Researcher: The target is a DUF7344 domain-containing protein from Haloarculaceae.

Target sequence: MLSNQRRRVALVTLSDASTPLDLETCAELIAERESGVDATDESVRNRVAATLHHVHFPKLSEFGMIDYDADANRVESVAD

Starting nanobody: EVQLVESGGGLVQPGGSLRLSCAASGGDSSTDMVGWFRQAPGKEREFVAAIILGLGLTAYADSVKGRFTISADNSKNTAYLQMNSLKPEDTAVYYCAKENDDGGPDWGQGTLVTVSS

Co-folded model of the target and the binder:
Amino acid sequence: MLSNQRRRVALVTLSDASTPLDLETCAELIAERESGVDATDESVRNRVAATLHHVHFPKLSEFGMIDYDADANRVESVAD
Amino acid sequence: EVQLVESGGGLVQPGGSLRLSCAASGGDSSTDMVGWFRQAPGKEREFVAAIILGLGLTAYADSVKGRFTISADNSKNTAYLQMNSLKPEDTAVYYCAKENDDGGPDWGQGTLVTVSS
């Protein structure tokens, strides 16, 4: 449930944003939506970024929902 | 834990159509993404199409856009791949996959599609 919820929040967040979008910005935007708490806390952003990079964005990219460049830490596009 | 059964494969002429089904049982909980992948002999498995069930958002590989349509019937825990205008290049074993919270996706056993005159 929680993993799927982060992916859903990520997709909603990415659909509202302009691509390309770097990982750090993604993590900030998603952290704001999930916690409702100030996303300026570096440790919160770093933990969100790590799970996006290692878990969620690879799975979304594998299923064609986004184009994630893991070497550049950047979402290049979101499926139409 | 999740069991996936693909069906609907077969032999078809170029330009023909097939409809694949992926029925799921077990794990009724958190599966939001279902995808179809295919593997031709001697090639790596490649993405074909996917759908996010609650949102209805779909994605397609460029090679199948306009010819294939993914859909789902939530009441039956079943996803479908309608394949039209089939070409010899579409010949492959087609696999259904469901996103798995714990790691890689759960895979079915595959269904063979052969497009040949």

Modeller: All structures here, and whether binding rises or falls, are computed predictions that no measurement has confirmed.

Researcher: Numbering sequentially along each chain, what does p.Ala59Pro do? That CDR2 alanine rests against the target's Gly64 and Met65.

Modeller: The mutant scores below the starting design, which remains the running best. No reliable binding mode emerges, perhaps because proline distorts the backbone facing that target loop.

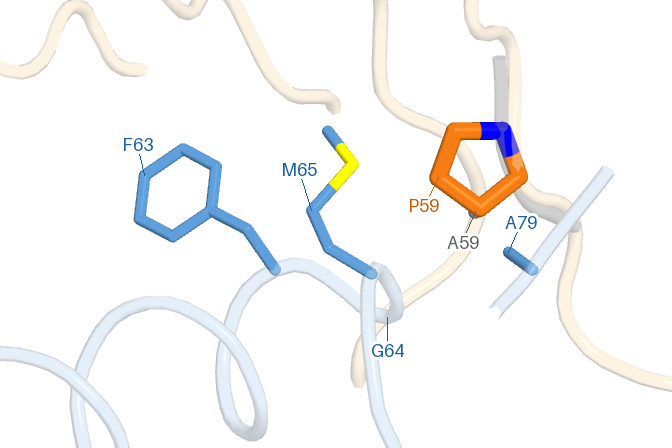
Binder p.Ala59Pro by target Gly64 and Met65, with the old side chain gray, the new one orange and target residues blue. In every panel, a dashed line is a polar contact in that particular model; the text goes by what most predictions agree on, which may be fewer bonds.

Researcher: What about p.Leu55Tyr in CDR2, where leucine grazes target Arg8?

Modeller: It scores about level and is not kept. Tyrosine lies against target Val12, with no apparent benefit.

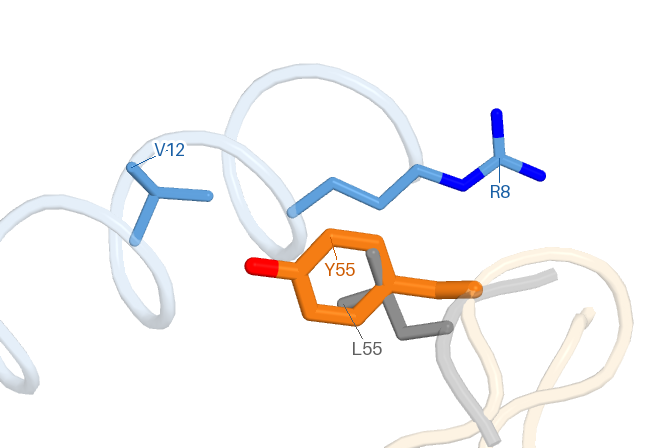
Binder p.Leu55Tyr near target Arg8 and Val12.

Researcher: In CDR3, Gly103 makes a backbone hydrogen bond to target Lys59. And p.Gly103Asp?

Modeller: That scores above the start and becomes the running best. Asp103 has no lasting target contact. Binder Leu57 gains contact with target Leu11, while binder Ser30 and Phe37 lose theirs with target Asn4 and Glu62, respectively. These shifts do not clearly explain the gain.

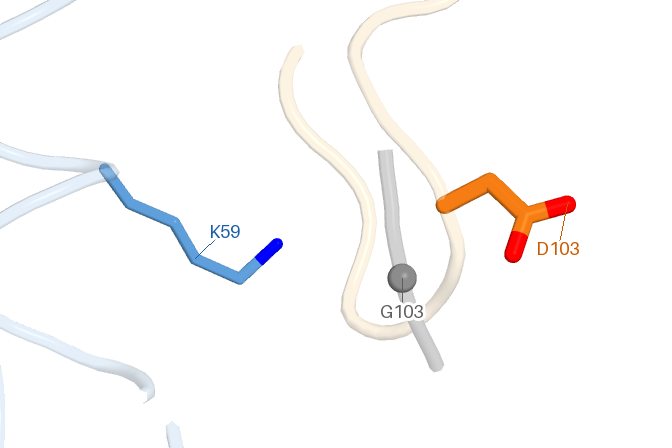
Binder p.Gly103Asp near target Lys59.

Researcher: CDR3's Asp101 hydrogen-bonds to target Ser3 and forms a salt bridge with target Arg7. How does p.Asp101Glu fare?

Modeller: There is little change, so aspartate stays. Glutamate only brushes the target, but binder Glu99 picks up a salt bridge to Arg7, which may compensate.

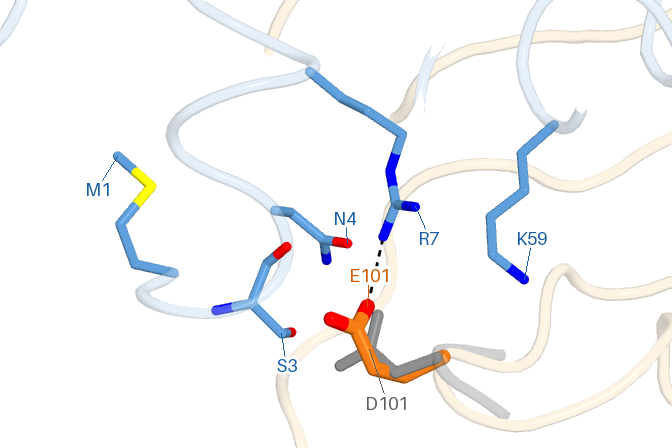
Binder p.Asp101Glu near target Ser3, Asn4 and Arg7.

Researcher: And p.Ala97Ile? This CDR3 alanine sits against target Phe63.

Modeller: It scores far below the running best, with no dependable complex. The branched side chain probably crowds the space Phe63 occupies.

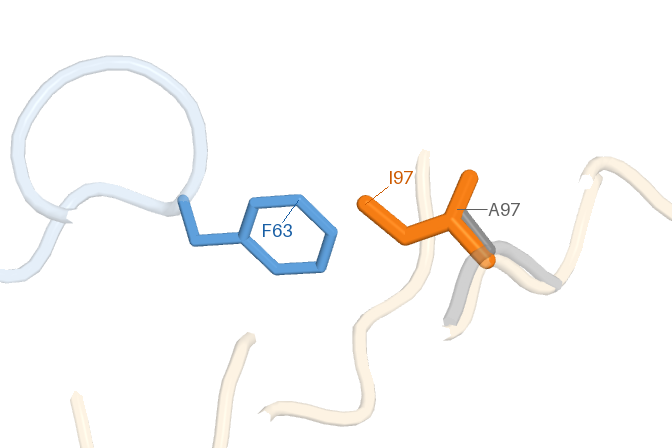
Binder p.Ala97Ile by target Phe63, overlaid on the earlier pose.

Researcher: Take p.Ala50Met/p.Asp101Ser. Ala50 in CDR2 also touches target Phe63, and Asp101 holds target Ser3 and Arg7.

Modeller: The pair scores far below, and its placement is uncertain. Methionine may crowd Phe63, and serine cannot form a salt bridge, but their effects cannot be separated.

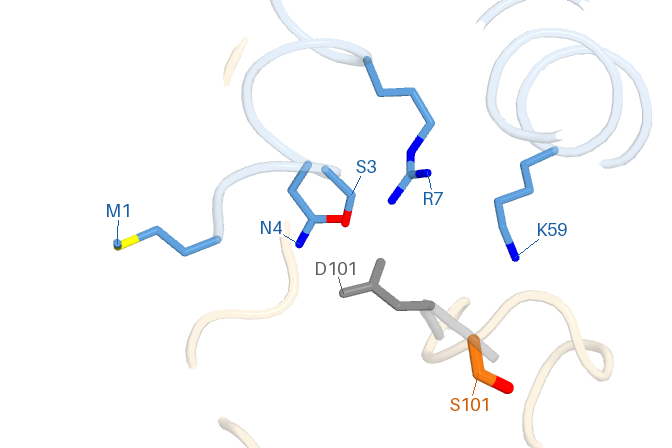
Binder p.Asp101Ser near target Ser3 and Arg7, overlaid on the earlier pose.

Researcher: What of p.Ile51Val/p.Leu57Glu in CDR2? Ile51 skims target Met65, and Leu57 contacts target Leu11.

Modeller: This mutant roughly ties with the running best and is set aside. Both contacts persist, and binder Ser30 regains its backbone hydrogen bond to target Asn4. Glutamate's methylene groups may stand in for leucine.

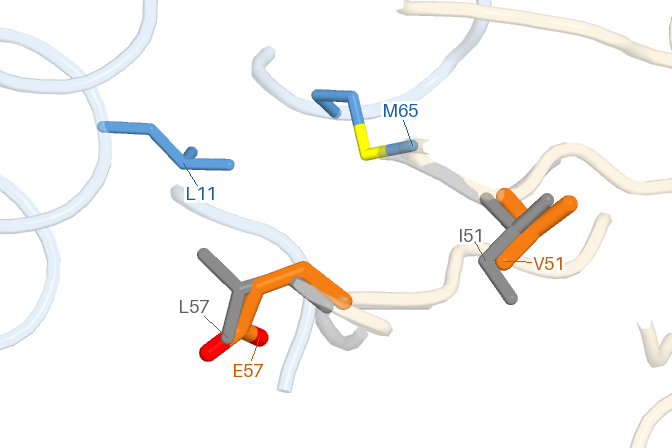
Binder p.Ile51Val/p.Leu57Glu near target Leu11 and Met65.

Researcher: And p.Gly35Ile/p.Ile51Leu? Gly35 in CDR1 lightly touches target Phe63, as Ile51 does target Met65.

Modeller: Together they score far below, yielding no trustworthy arrangement. Added bulk beside Phe63 is a plausible cause, though neither mutation is tested alone.

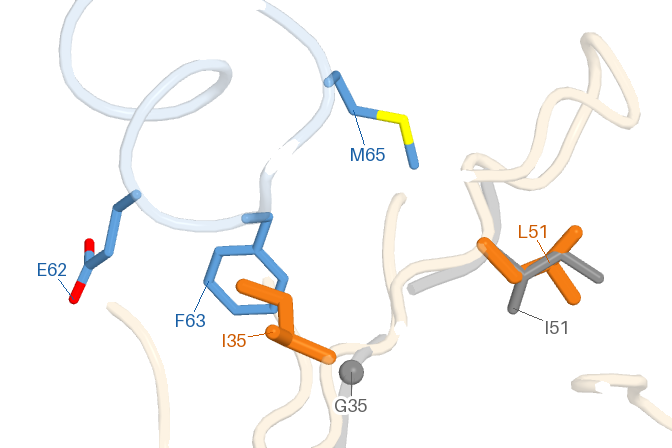
Binder p.Gly35Ile/p.Ile51Leu near target Phe63 and Met65, overlaid on the earlier pose.

Researcher: How about p.Ala59Ser, at the alanine against target Gly64 and Met65?

Modeller: It scores about the same, so alanine remains. Serine keeps the Met65 contact and hydrogen-bonds to the Gly64 backbone. A small polar group seems tolerated, perhaps because its new bond merely replaces one to water.

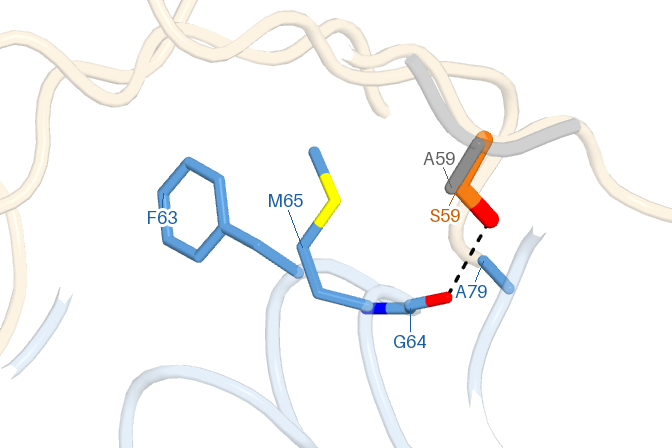
Binder p.Ala59Ser by target Gly64 and Met65.

Researcher: Consider p.Thr31Asn/p.Ile52Phe. Thr31 in CDR1 hardly reaches target Asn4, while Ile52 in CDR2 contacts target Leu11 and Met65.

Modeller: This scores far above the running best and replaces it. Asn31 settles against Asn4, and Phe52 spans the target's Arg7, Arg8, Leu11 and Met65. Binder Leu55 also gains target Val12, although binder Leu53 loses a backbone hydrogen bond to Arg8. The ring plausibly covers more nonpolar surface, including the arginine stems, but the credit belongs to the pair.

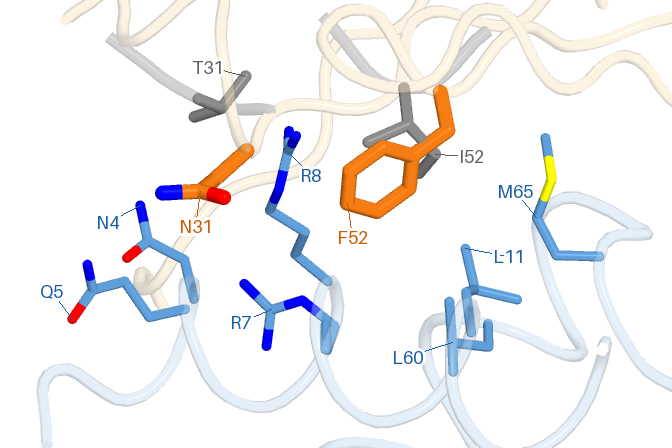
Binder p.Thr31Asn/p.Ile52Phe near target Asn4, Arg7, Arg8, Leu11 and Met65.

Researcher: Glu99 in CDR3 touches target Phe63 and pairs with target Lys59, close to the like charge of target Glu62. What does p.Glu99Asp do?

Modeller: The result is essentially level, and glutamate stays. Aspartate bridges to both Arg7 and Lys59 of the target, but binder Phe37 loses contact with Phe63, possibly cancelling any benefit.

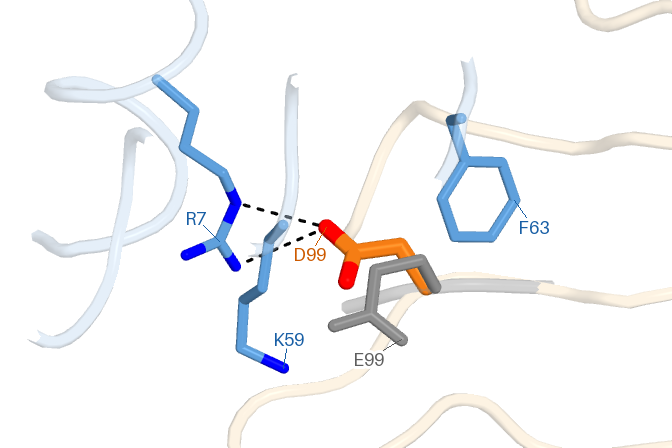
Binder p.Glu99Asp near target Arg7, Lys59 and Phe63.

Researcher: And p.Asp101Gln, at the aspartate bonded to target Ser3 and Arg7?

Modeller: It scores far below the running best. Glutamine touches target Asn4 and makes a backbone hydrogen bond with Arg7, but the salt bridge is gone, as is binder Pro105's contact with target Phe63. Since glutamate was tolerated earlier, the negative charge probably matters more than length.

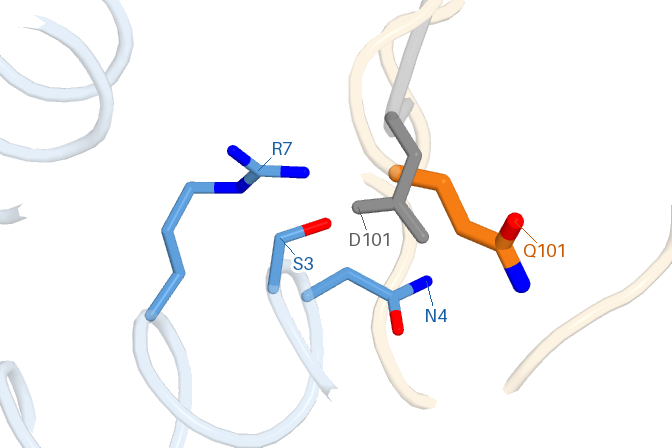
Binder p.Asp101Gln near target Ser3, Asn4 and Arg7.

Researcher: What happens with p.Ala97Phe, where alanine meets target Phe63?

Modeller: The mutant lands far below, without a credible docking. As with isoleucine, there seems to be too little room.

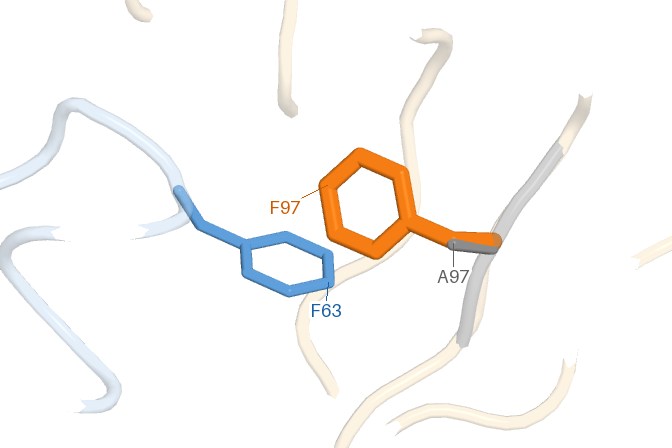
Binder p.Ala97Phe by target Phe63, overlaid on the earlier pose.

Researcher: Gly104 in CDR3 makes only glancing contact with target Lys59. How about p.Gly104Pro?

Modeller: That scores far below. The nanobody sits differently, and proline makes no stable target contact. The loop may need a backbone shape that glycine allows and proline forbids.

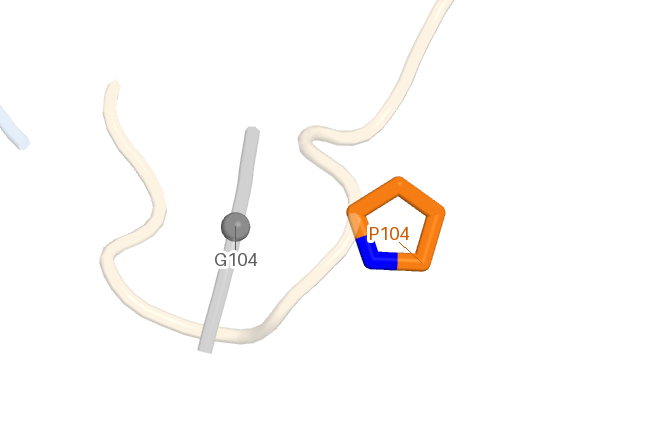
Binder p.Gly104Pro, with the old binder overlaid on the new pose.

Researcher: And p.Lys98Pro? This CDR3 lysine just brushes target Phe63.

Modeller: It falls far below the running best, with no well-defined complex. Proline removes a backbone hydrogen-bond donor, which could unsettle the base of CDR3.

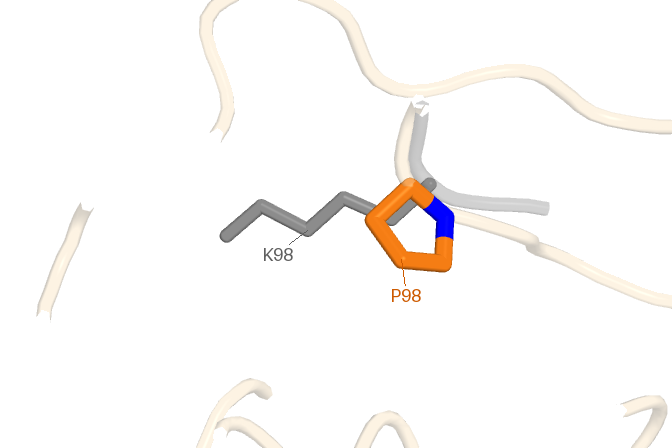
Binder p.Lys98Pro, with no target residue close enough to draw.

Researcher: Take p.Leu55Asp/p.Glu99Pro. Leu55 now covers target Arg8, Leu11 and Val12, while Glu99 contacts target Lys59 and Phe63.

Modeller: The pair scores below the running best. Asp55 retains only Arg8. Pro99 touches target Arg7, Lys59 and Phe63 but cannot form a salt bridge, and neighboring CDR3 contacts rearrange. Lost nonpolar coverage, lost charge pairing or both could be responsible.

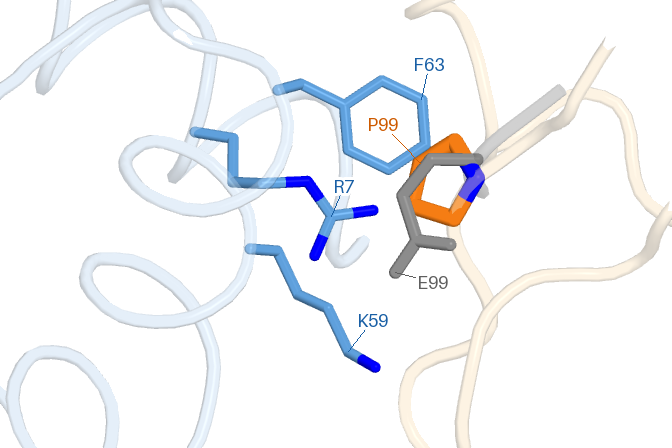
Binder p.Glu99Pro near target Arg7, Lys59 and Phe63.

Researcher: What about p.Met33Phe/p.Glu99Leu? Met33 in CDR1 lies against target Lys59, Leu60 and Phe63, and Glu99 pairs with that lysine.

Modeller: This one scores far below. Phe33 shifts to the target's Arg8, Leu11, Leu60 and Met65, while Leu99 keeps Lys59 and Phe63 without the salt bridge. Binder Phe52 and Asp101 both lose target Arg7, although binder Asp32 gains a bridge to Arg8. The ring may displace its neighbors, but the missing charge could also contribute.

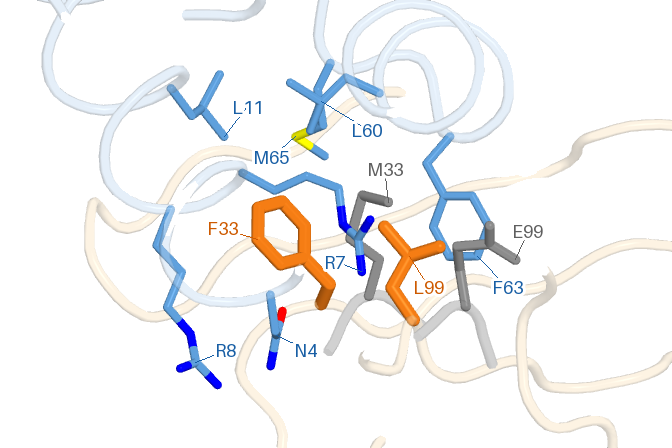
Binder p.Met33Phe/p.Glu99Leu near target Arg7, Arg8, Leu11, Leu60 and Phe63.

Researcher: And p.Leu55Trp/p.Ala59Gly? Leu55 spans target Arg8, Leu11 and Val12, and Ala59 rests on target Gly64.

Modeller: It comes in below the running best. Tryptophan keeps only Val12, and glycine merely skims the target's Gly64, Met65 and Ala79. Both sites appear less snug, so either could account for the drop.

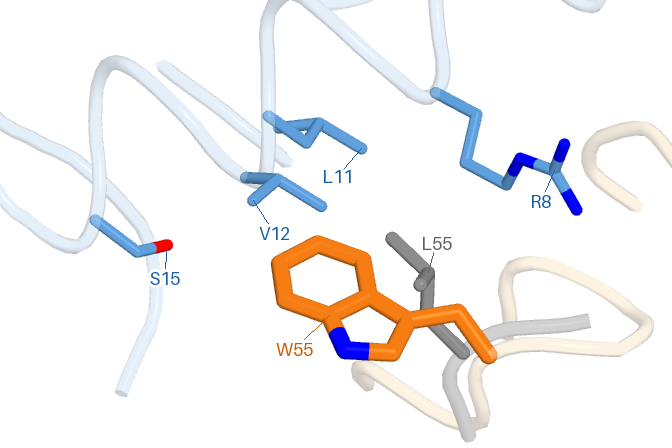
Binder p.Leu55Trp near target Arg8, Leu11 and Val12.

Researcher: How does p.Leu57Ile fare, where leucine touches target Leu11 and Met65?

Modeller: It scores above the running best and is carried forward. Isoleucine keeps only Leu11, so contacts do not explain the gain. Branching nearer the backbone might steady this stretch of CDR2.

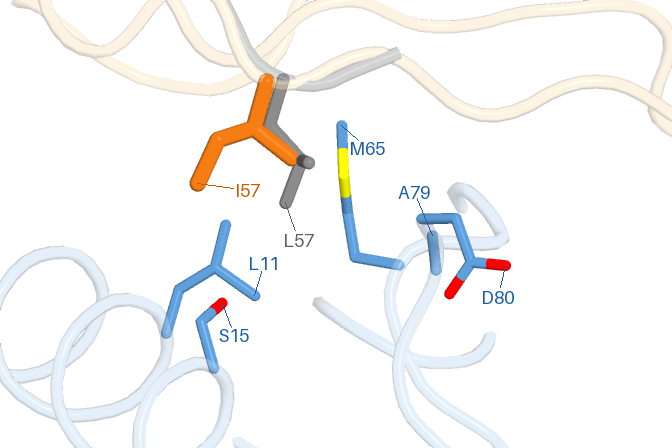
Binder p.Leu57Ile near target Leu11 and Met65.

Researcher: Which design is best overall?

Modeller: The one carrying p.Thr31Asn/p.Ile52Phe/p.Leu57Ile/p.Gly103Asp. It scores far above the start, with a confidently predicted interface.

Final sequence: EVQLVESGGGLVQPGGSLRLSCAASGGDSSNDMVGWFRQAPGKEREFVAAIFLGLGITAYADSVKGRFTISADNSKNTAYLQMNSLKPEDTAVYYCAKENDDDGPDWGQGTLVTVSS

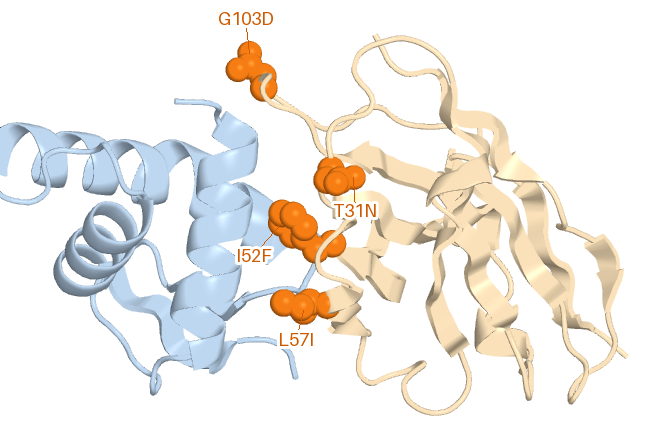
The final complex, with the target pale blue, the binder pale orange and side chains differing from the start as orange spheres.

Researcher: What does this target want from a binder?

Modeller: The predictions favor a close nonpolar fit around target Phe63, supplied by binder Met33, Phe37, Phe47, Ala50, Ala97 and Pro105. Position 97 needs to stay small, and probably so do 35 and 50, though those were enlarged only alongside other mutations.

Along the target helix bearing Arg8, Leu11 and Val12, they favor hydrophobic coverage from binder Phe52, Leu55 and Ile57, with binder Asn31 reaching target Asn4. A small alanine or serine at binder position 59 suits the target's Gly64 and Met65.

They also favor an acidic CDR3, with Asp101 facing target Arg7, glutamate or aspartate at 99 facing target Lys59, and Asp103 helping for reasons that remain unclear. The changes to avoid are crowding target Phe63, neutralizing binder position 101, and placing proline at binder positions 59, 98 or 104.